# Side-chain changes in a minibinder for a winged helix protein

The target is a winged helix DNA-binding domain-containing protein from Ferrimonas.

Target sequence: MTDVLCHREQARMLCLLNHYRSIQRACYQSKALCLSPEHSGELLRLKLAYGHGGLQARARGADTSNPLSLTQQGRRLFLQLDSWTECQRRSMQRLLQQSLAA

Starting binder: SRLMMLLKLTAMQKVSDALLEMVIRGEISFEEGMRQIEGIHEKLLAVPEGDPERVKEIVRELAEKNGLEEMYREFMEAAEEIEEELAAAAQ

The two are predicted to dock like this:
């Protein structure tokens, strides 16, 4: 088996990218992830997230339906994507500093 | 210079987006994509002032390696627009 043949992993990465800002915001603010039923179903089907009862969503301050938390796999993949974004940000900062010094 | 900053920034954006898309499609692994991104960012940052052609060469080489001809075309179009705008502003 090769990395090219893992279609389910590719679908998981795409799904996380489509919801990246919502997931990042929820994680940063310690809030449940709340998406439309269609999008929630996508995350659940790909085993990127699992559902909560309404009580836990209310305790974490969520105000929308279908509260979710990331699975261990969902968190691992999200952290990979987050590291990509950070790498880009750091390089652009270095470029700006290089330009200002010039 | 402003030309060099804009060319390098555009290159970083176009290359990063294209490589991430390859990773998503499973054409390269996440680890390979990260390695290539880190490598190209270092190459681009190392290009000295007054050598915009080296920036274009770096992007071309990466595009040839990964089969990213459309990304290279988009980068060159953006580079041409940047050069035209800066030349016009210098009038």
């Amino acid at each position: 088996m090769t990395d090219v043949l893992c279609h389910r992993e590719q679908a998981r990465m795409l799904c996380l990218l489509n919801h990246y800002r919502s997931i990042q915001r929820a994680c940063y603010q310690s809030k449940a992830l709340c998406l439309s039923p269609e999008h929630s179903g996508e995350l659940l089907r790909l085993k990127l997230a699992y559902g909560h009862g309404g009580l836990q969503a209310r305790a974490r301050g969520a105000d929308t339906s279908n509260p979710l938390s990331l699975t261990q796999q969902g968190r691992r993949l999200f952290l990979q994507l987050d590291s990509w974004t950070e790498c880009q940000r750091r390089s652009m900062q270095r470029l700006l500093q290089q330009s200002l010094a010039a | 210079s402003r030309l060099m900053m804009l060319l390098k920034l555009t290159a970083m954006q176009k290359v990063s987006d294209a490589l991430l898309e390859m990773v998503i499609r499973g054409e390269i692994s996440f680890e390979e994509g990260m390695r290539q991104i880190e490598g190209i960012h270092e190459k681009l940052l190392a290009v000295p002032e007054g050598d915009p052609e080296r920036v274009k060469e770096i992007v071309r080489e990466l595009a040839e390696k990964n089969g990213l001809e459309e990304m290279y075309r988009e980068f060159m179009e953006a580079a041409e627009e940047i050069e035209e705008e800066l030349a016009a502003a210098a009038q």

All structures and binding effects described here were predicted by a model, and none was measured experimentally.

## Step 1: L19E, I24N, E31Q

In the binder's first helix, Leu19 lay against target Trp84 and Ile24 against target Leu14; Glu31, in the second helix, had no lasting contact. The variant was predicted to destabilize the complex severely, and no reliable binding arrangement emerged. Making two hydrophobic contacts polar was a plausible cause.

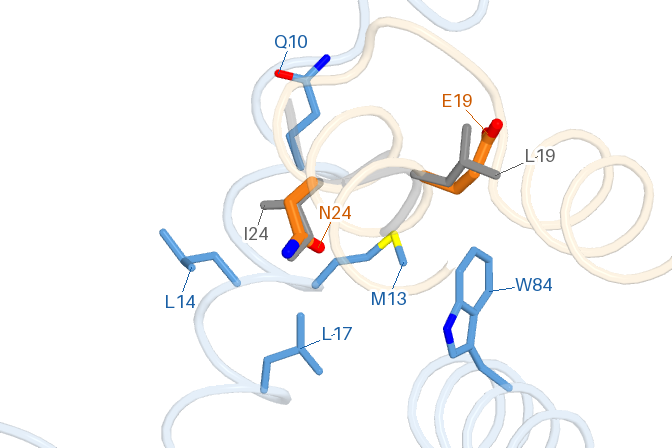
I24N and L19E are overlaid on the earlier pose near target Leu14 and Trp84, with old side chains gray, new ones orange and target residues blue. Dashes in these pictures mark polar contacts in a single prediction; some don't hold up in repeat predictions, and the text doesn't count them.

## Step 2: E27W, L45D

Binder loop residue Glu27 grazed target Val4. Leu45, in the second helix, rested on target Arg94 and Leu95 and made a backbone hydrogen bond with target Gln98. The pair underperformed badly in silico, leaving the binder's placement uncertain. Aspartate might pair with arginine, but probably could not replace leucine's nonpolar surface.

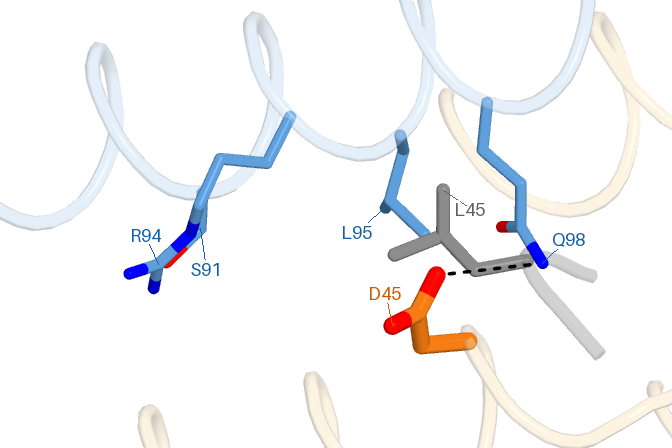
L45D is shown with target Arg94, Leu95 and Gln98.

## Step 3: Q13I, L20V, L45Y

Binder Gln13 skimmed target Gln88 and Met92, Leu20 met target Leu17 and Trp84, and Leu45 covered target Arg94 and Leu95. By the model, this variant was far less likely to bind, and it had no dependable pose. Valine may have been too short, or tyrosine too bulky.

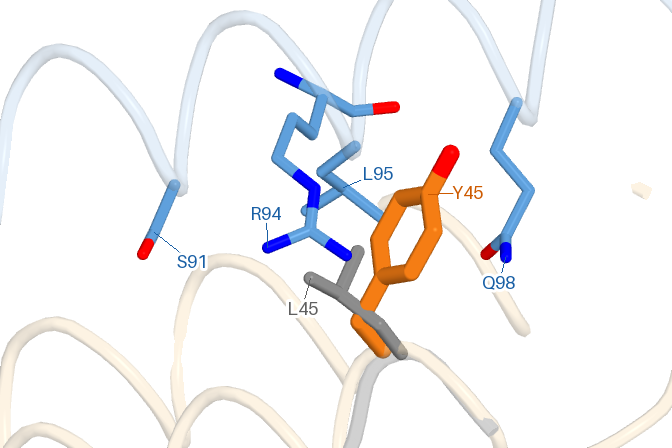
L45Y is overlaid on the earlier pose beside target Arg94 and Leu95.

## Step 4: K8Y, L9R, I24V

Binder Lys8 touched target Leu95 and hydrogen-bonded to target Gln98. Leu9 sat against target Met92 and Leu95, and Ile24 against target Leu14. These substitutions were predicted to destabilize the complex greatly, with no clear docking position. Arginine's charge on a hydrophobic patch was one suspect.

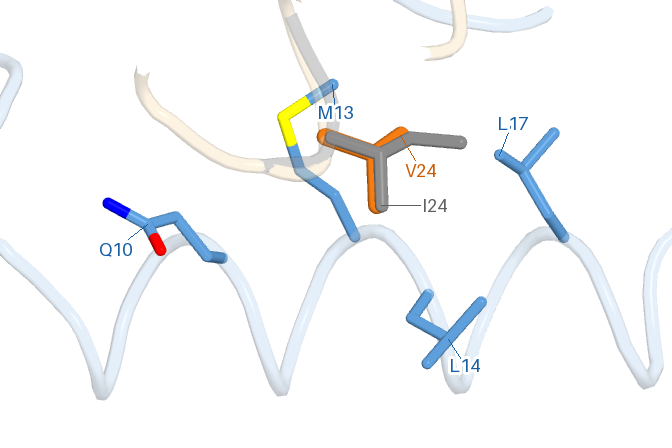
I24V is overlaid on the earlier pose near target Met13 and Leu14.

## Step 5: K8V, L19A, I37R

Binder Lys8 contacted target Leu95 and Gln98, while Leu19 and Ile37 approached target Trp84 from different helices. The design fell far short of the running best in silico and could not be placed reliably. Changing two neighbors of the tryptophan at once may have disrupted its enclosure.

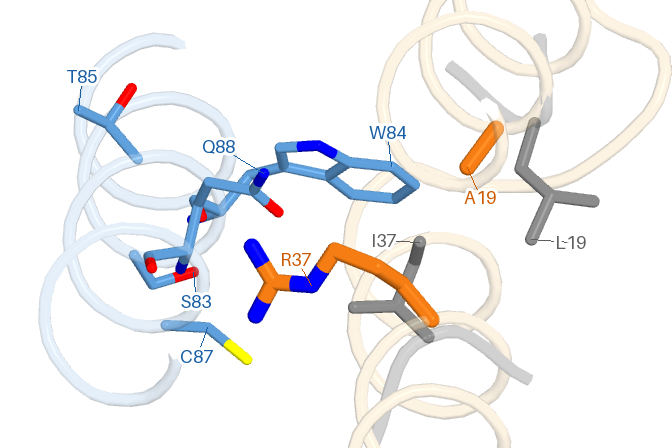
I37R and L19A are overlaid on the earlier pose around target Trp84 and Gln88.

## Step 6: L19F, M34F

Binder Leu19 bordered target Trp84, and Met34 spanned target Ser83, Trp84 and Cys87. The model judged the variant much less likely to bind and found no convincing pose. Both positions stayed hydrophobic, so crowding by the rigid rings was a reasonable explanation.

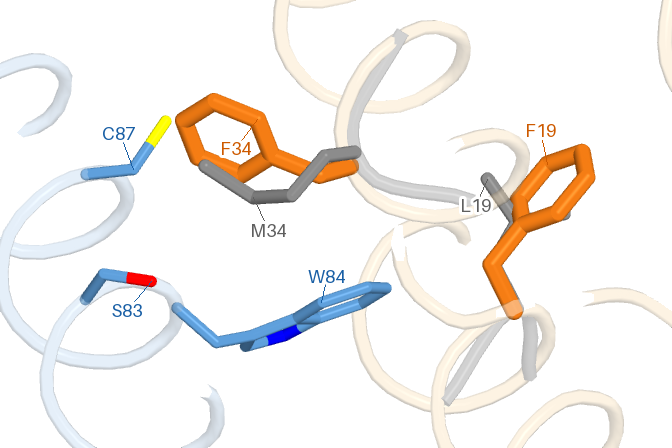
M34F and L19F are overlaid on the earlier pose near target Trp84 and Cys87.

## Step 7: M12Q, F30T, E38I

Binder Met12 leaned on target Ser91, Phe30 on target Gln80 and Trp84, and Glu38 only brushed target Cys87. The combination underperformed heavily in silico, without a well-defined complex. Lost nonpolar surface may have contributed, but no single substitution could be blamed.

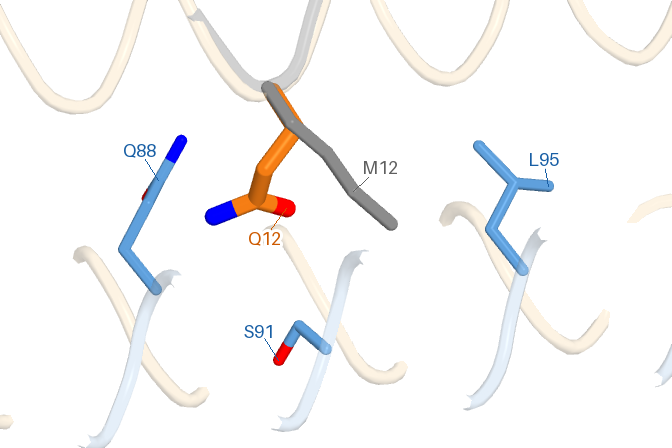
M12Q is overlaid on the earlier pose near target Ser91 and Leu95.

## Step 8: S1N, R25N, F30S

Binder Ser1 and Arg25 lightly touched target Ser99 and Gln10, respectively, and Phe30 lay against target Gln80 and Trp84. The variant performed about as well as the running best in silico and was not kept. Both asparagines remained marginal, and Ser30 only grazed its two partners. The ring at position 30 therefore seemed dispensable in this background.

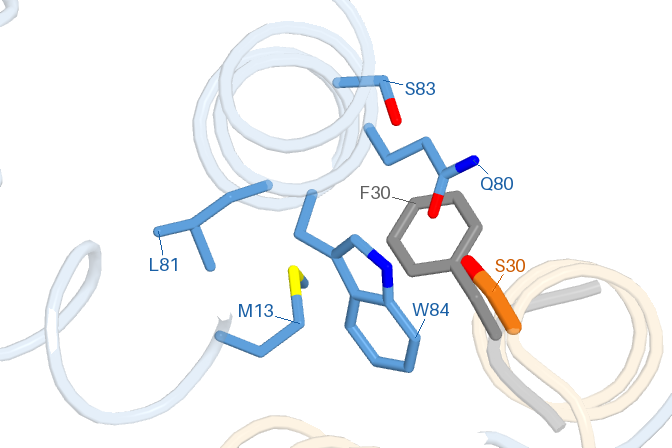
F30S is shown with target Gln80 and Trp84.

## Step 9: M4A, I37K, E38M

Binder Met4 had no consistent target contact, Ile37 touched target Trp84, and Glu38 skimmed target Cys87. Together the substitutions were predicted to stabilize the complex, and this became the running best.

Lys37 reached target Trp84, Cys87 and Gln88, hydrogen-bonding to the last, and binder Met12 gained contact with target Met92. Ala4 and Met38 added little directly. Lysine's long hydrocarbon stem and polar tip probably suited this mixed surface, although its effect was not isolated.

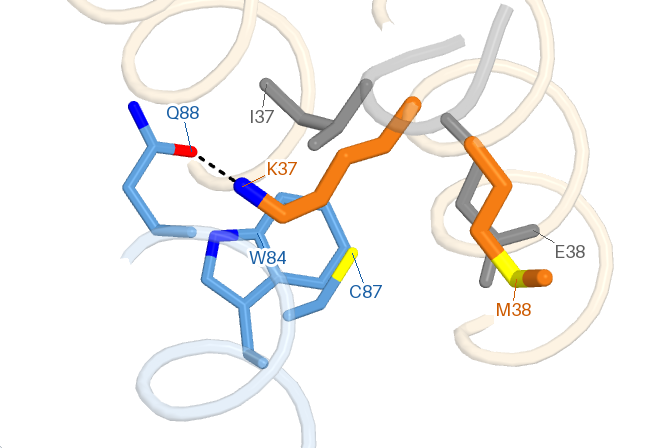
I37K and E38M are shown with target Trp84, Cys87 and Gln88.

## Step 10: H41F, L86E

Binder His41 lay against target Gln88 and Ser91 and hydrogen-bonded to both; Leu86, in the fourth helix, had no regular target contact. The variant outperformed the running best in silico and replaced it.

Phe41 kept both partners without the hydrogen bonds, while Glu86 stayed off the interface. Binder Ser16 gained a hydrogen bond to target Trp84, and Lys37 gained one to that residue's backbone. The contact of binder Ile24 with target Leu14 disappeared, as did Leu45's backbone bond with target Gln98. A nonpolar ring may have fitted better, though Glu86 could also have helped.

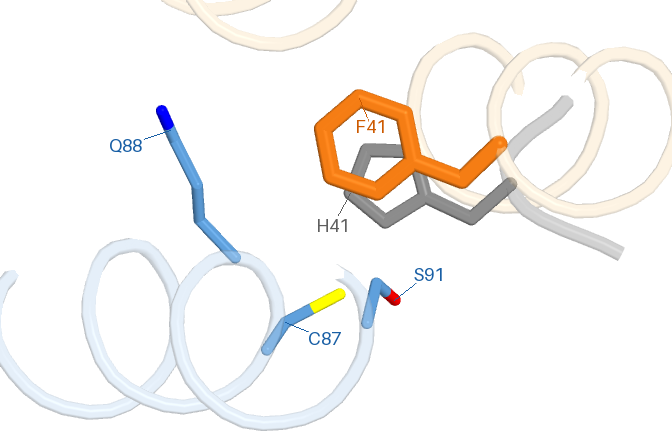
H41F is shown with target Gln88 and Ser91.

## Step 11: L20A, E31R, F41L

Binder Leu20 now nestled among target Leu17, Leu81 and Trp84. Glu31 brushed target Met1 and Thr2, and Phe41 covered target Gln88 and Ser91. Binding became far less likely, by the model, and the pose was unresolved. Shrinking two hydrophobic side chains probably left gaps.

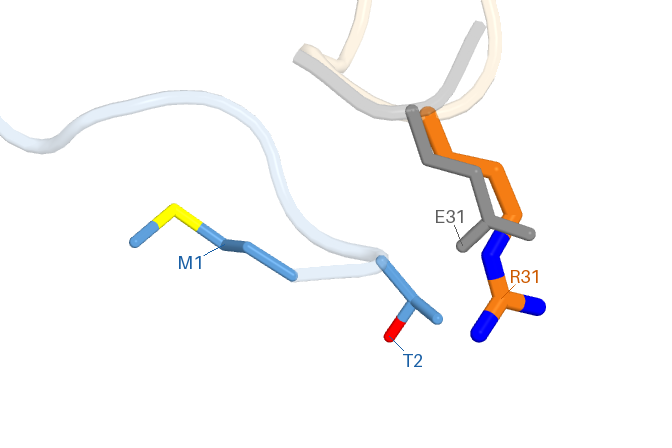
E31R is overlaid on the earlier pose near target Met1 and Thr2.

## Step 12: K8W, I28K, S29R

Binder Lys8 rested on target Leu95; in the loop, Ile28 grazed target Val4 and Ser29 met target Thr2. A large destabilization of the complex was predicted, with no trustworthy arrangement. These modest contacts did not explain so large a loss.

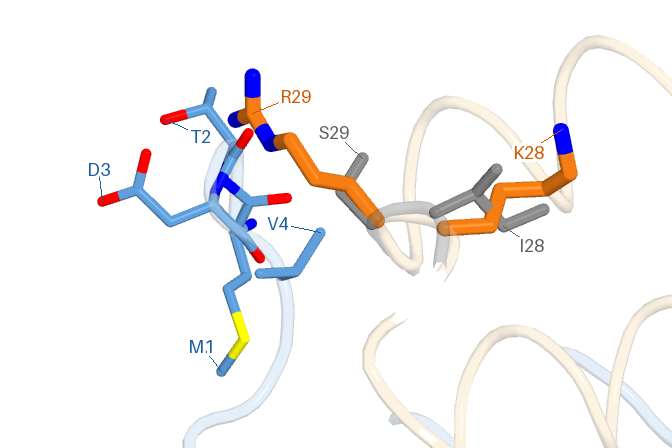
S29R and I28K are overlaid on the earlier pose near target Thr2 and Val4.

## Step 13: L9W, G26T

Binder Leu9 contacted target Met92 and Leu95, and loop residue Gly26 skimmed target Val4, Leu5 and Gln10. The pair underperformed in silico.

Trp9 additionally reached target Leu96, and Thr26 met target Cys6. Binder Gln13 and Ile24 also gained contacts, but Met12 lost target Ser91 and Leu95, and Leu20 lost target Leu81. The added bulk may have pushed better-fitting side chains out of place.

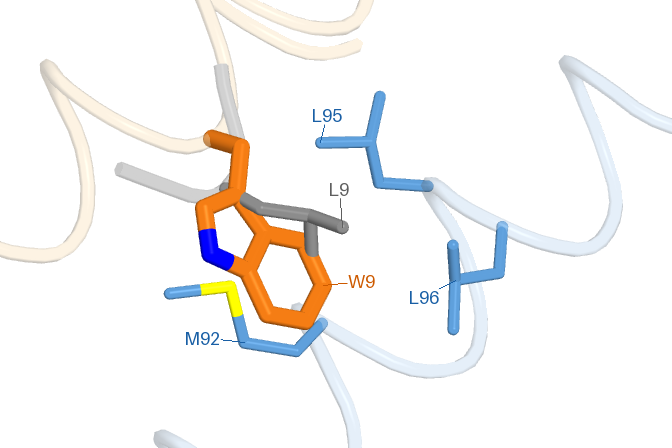
L9W is shown with target Met92, Leu95 and Leu96.

## Step 14: L19I, L20I

Both binder leucines touched target Trp84, and Leu20 also reached target Leu17 and Leu81. By the model, the variant was much less likely to bind, and no firm pose appeared. Isoleucine matches leucine in size but branches nearer the backbone, so shape probably mattered at one or both positions.

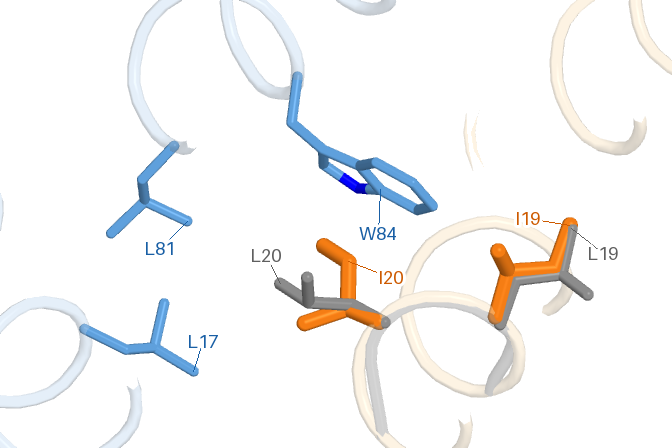
L20I and L19I are overlaid on the earlier pose near target Leu17, Leu81 and Trp84.

## Step 15: S29P, M34H

Binder Ser29 met target Thr2, and Met34 lay across target Trp84 and Cys87. The substitutions were predicted to destabilize the complex strongly. Pro29 had no lasting contact, and His34 retained only the tryptophan. Proline may have distorted the loop, and histidine may have lacked methionine's flexible reach.

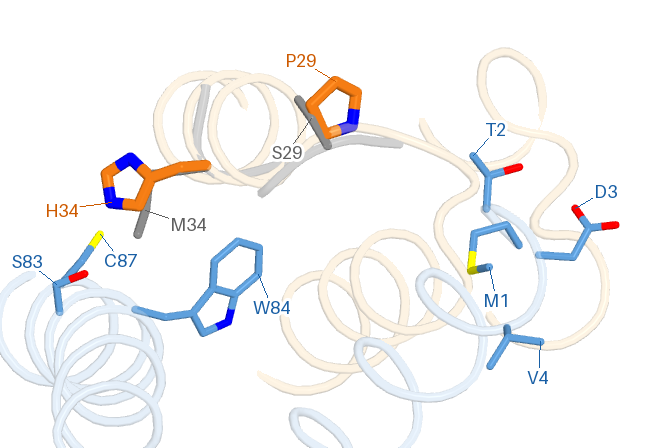
M34H and S29P are shown with target Thr2, Trp84 and Cys87.

## Step 16: S16W, L19V, L45Y

Binder Ser16 hydrogen-bonded to target Trp84 and Gln88, Leu19 flanked the same tryptophan, and Leu45 covered target Arg94 and Leu95. The design underperformed by a wide margin in silico and lacked a credible pose. Tryptophan at position 16 would remove the hydroxyl and probably crowd the site, though both leucine substitutions were also suspect.

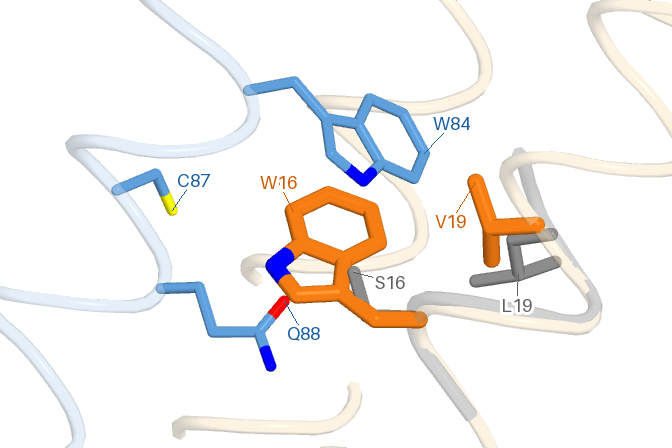
S16W and L19V are overlaid on the earlier pose near target Trp84 and Gln88.

## Step 17: E27A, G33Y

Binder Glu27 brushed target Val4, and Gly33, in the second helix, just reached target Trp84. The model made binding far less likely and could not settle on a placement. Glycine may have left space for the target's ring that tyrosine would block.

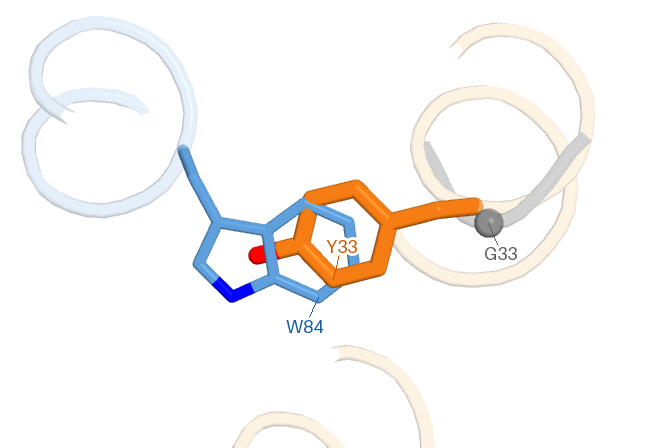
G33Y is overlaid on the earlier pose beside target Trp84.

## Step 18: R25L, K37A

Binder Arg25 grazed target Gln10. Lys37 contacted target Trp84, Cys87 and Gln88, with hydrogen bonds to the tryptophan's backbone and the glutamine. The complex was predicted to be greatly destabilized.

Ala37 kept only its contact with the tryptophan, and binder Leu20 lost target Leu17. Leu25 settled against target Gln10 and a few contacts formed elsewhere, but these apparently could not replace lysine's reach and hydrogen bonds.

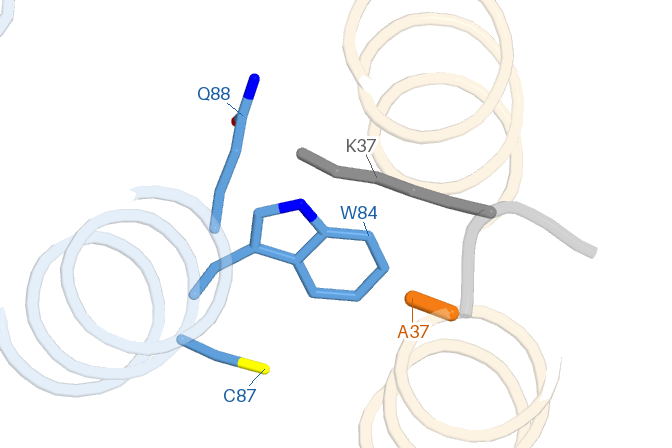
K37A is shown with target Trp84, Cys87 and Gln88.

## Step 19: L9A, F30M, K37M

Binder Leu9 sat on target Met92 and Leu95, Phe30 on target Gln80 and Trp84, and Lys37 bridged target Trp84, Cys87 and Gln88. The variant underperformed severely in silico.

The binder shifted: Ala9 only skimmed its partners, Met30 had no steady contact, and Met37 touched only the tryptophan. Binder Leu20 lost target Leu17 and Leu81, and Ile24 lost target Met13. Methionine approximates lysine's length but lacks its amino group, which may have mattered alongside the shortened side chain at position 9.

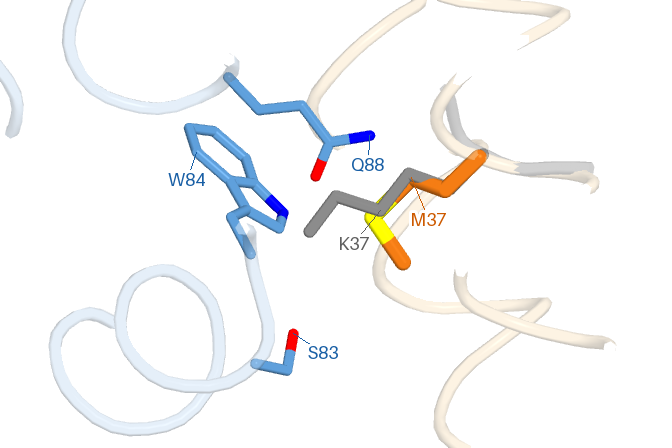
K37M is shown near target Trp84 and Gln88, with the old binder overlaid on the new pose.

## The final design and what the target favors

The best design came from step 10 and carried M4A, I37K, E38M, H41F and L86E. By the model, it was far more likely to bind than the starting binder, and its interface was confidently predicted.

Final binder: SRLAMLLKLTAMQKVSDALLEMVIRGEISFEEGMRQKMGIFEKLLAVPEGDPERVKEIVRELAEKNGLEEMYREFMEAAEEIEEEEAAAAQ

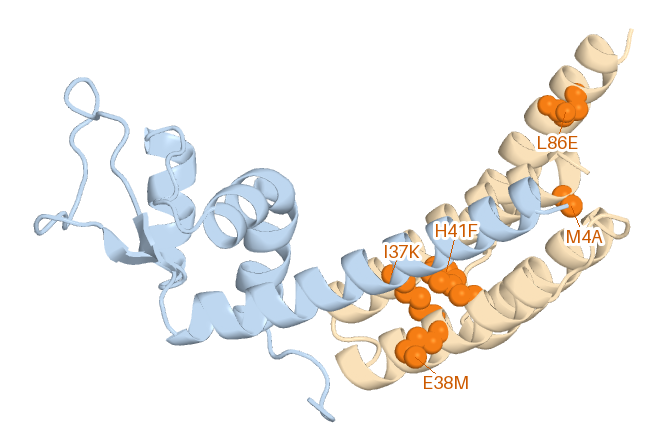
The final complex is shown with the target pale blue, the binder pale orange and side chains that differ from the start as orange spheres.

The predictions favored a close fit around target Trp84: leucines at binder positions 19 and 20, methionine at 34 and glycine at 33. Binder Ser16 and Lys37 supplied hydrogen bonds to target Trp84 and Gln88, while Phe41 covered target Gln88 and Ser91.

Farther along that target helix, Met92 and Leu95 favored medium-sized hydrophobic partners, provided by binder Met5, Leu9, Met12 and Leu45. Binder Glu42 added a salt bridge to target Arg94, and the ring of Phe30 appeared less important.

Because substitutions always came in groups, the lessons for single positions remain inferences. The predictions argued against replacing binder leucines 9, 19, 20 and 45, even with other hydrophobic residues, against adding bulk beside target Trp84, and against giving up the polar tip of binder Lys37.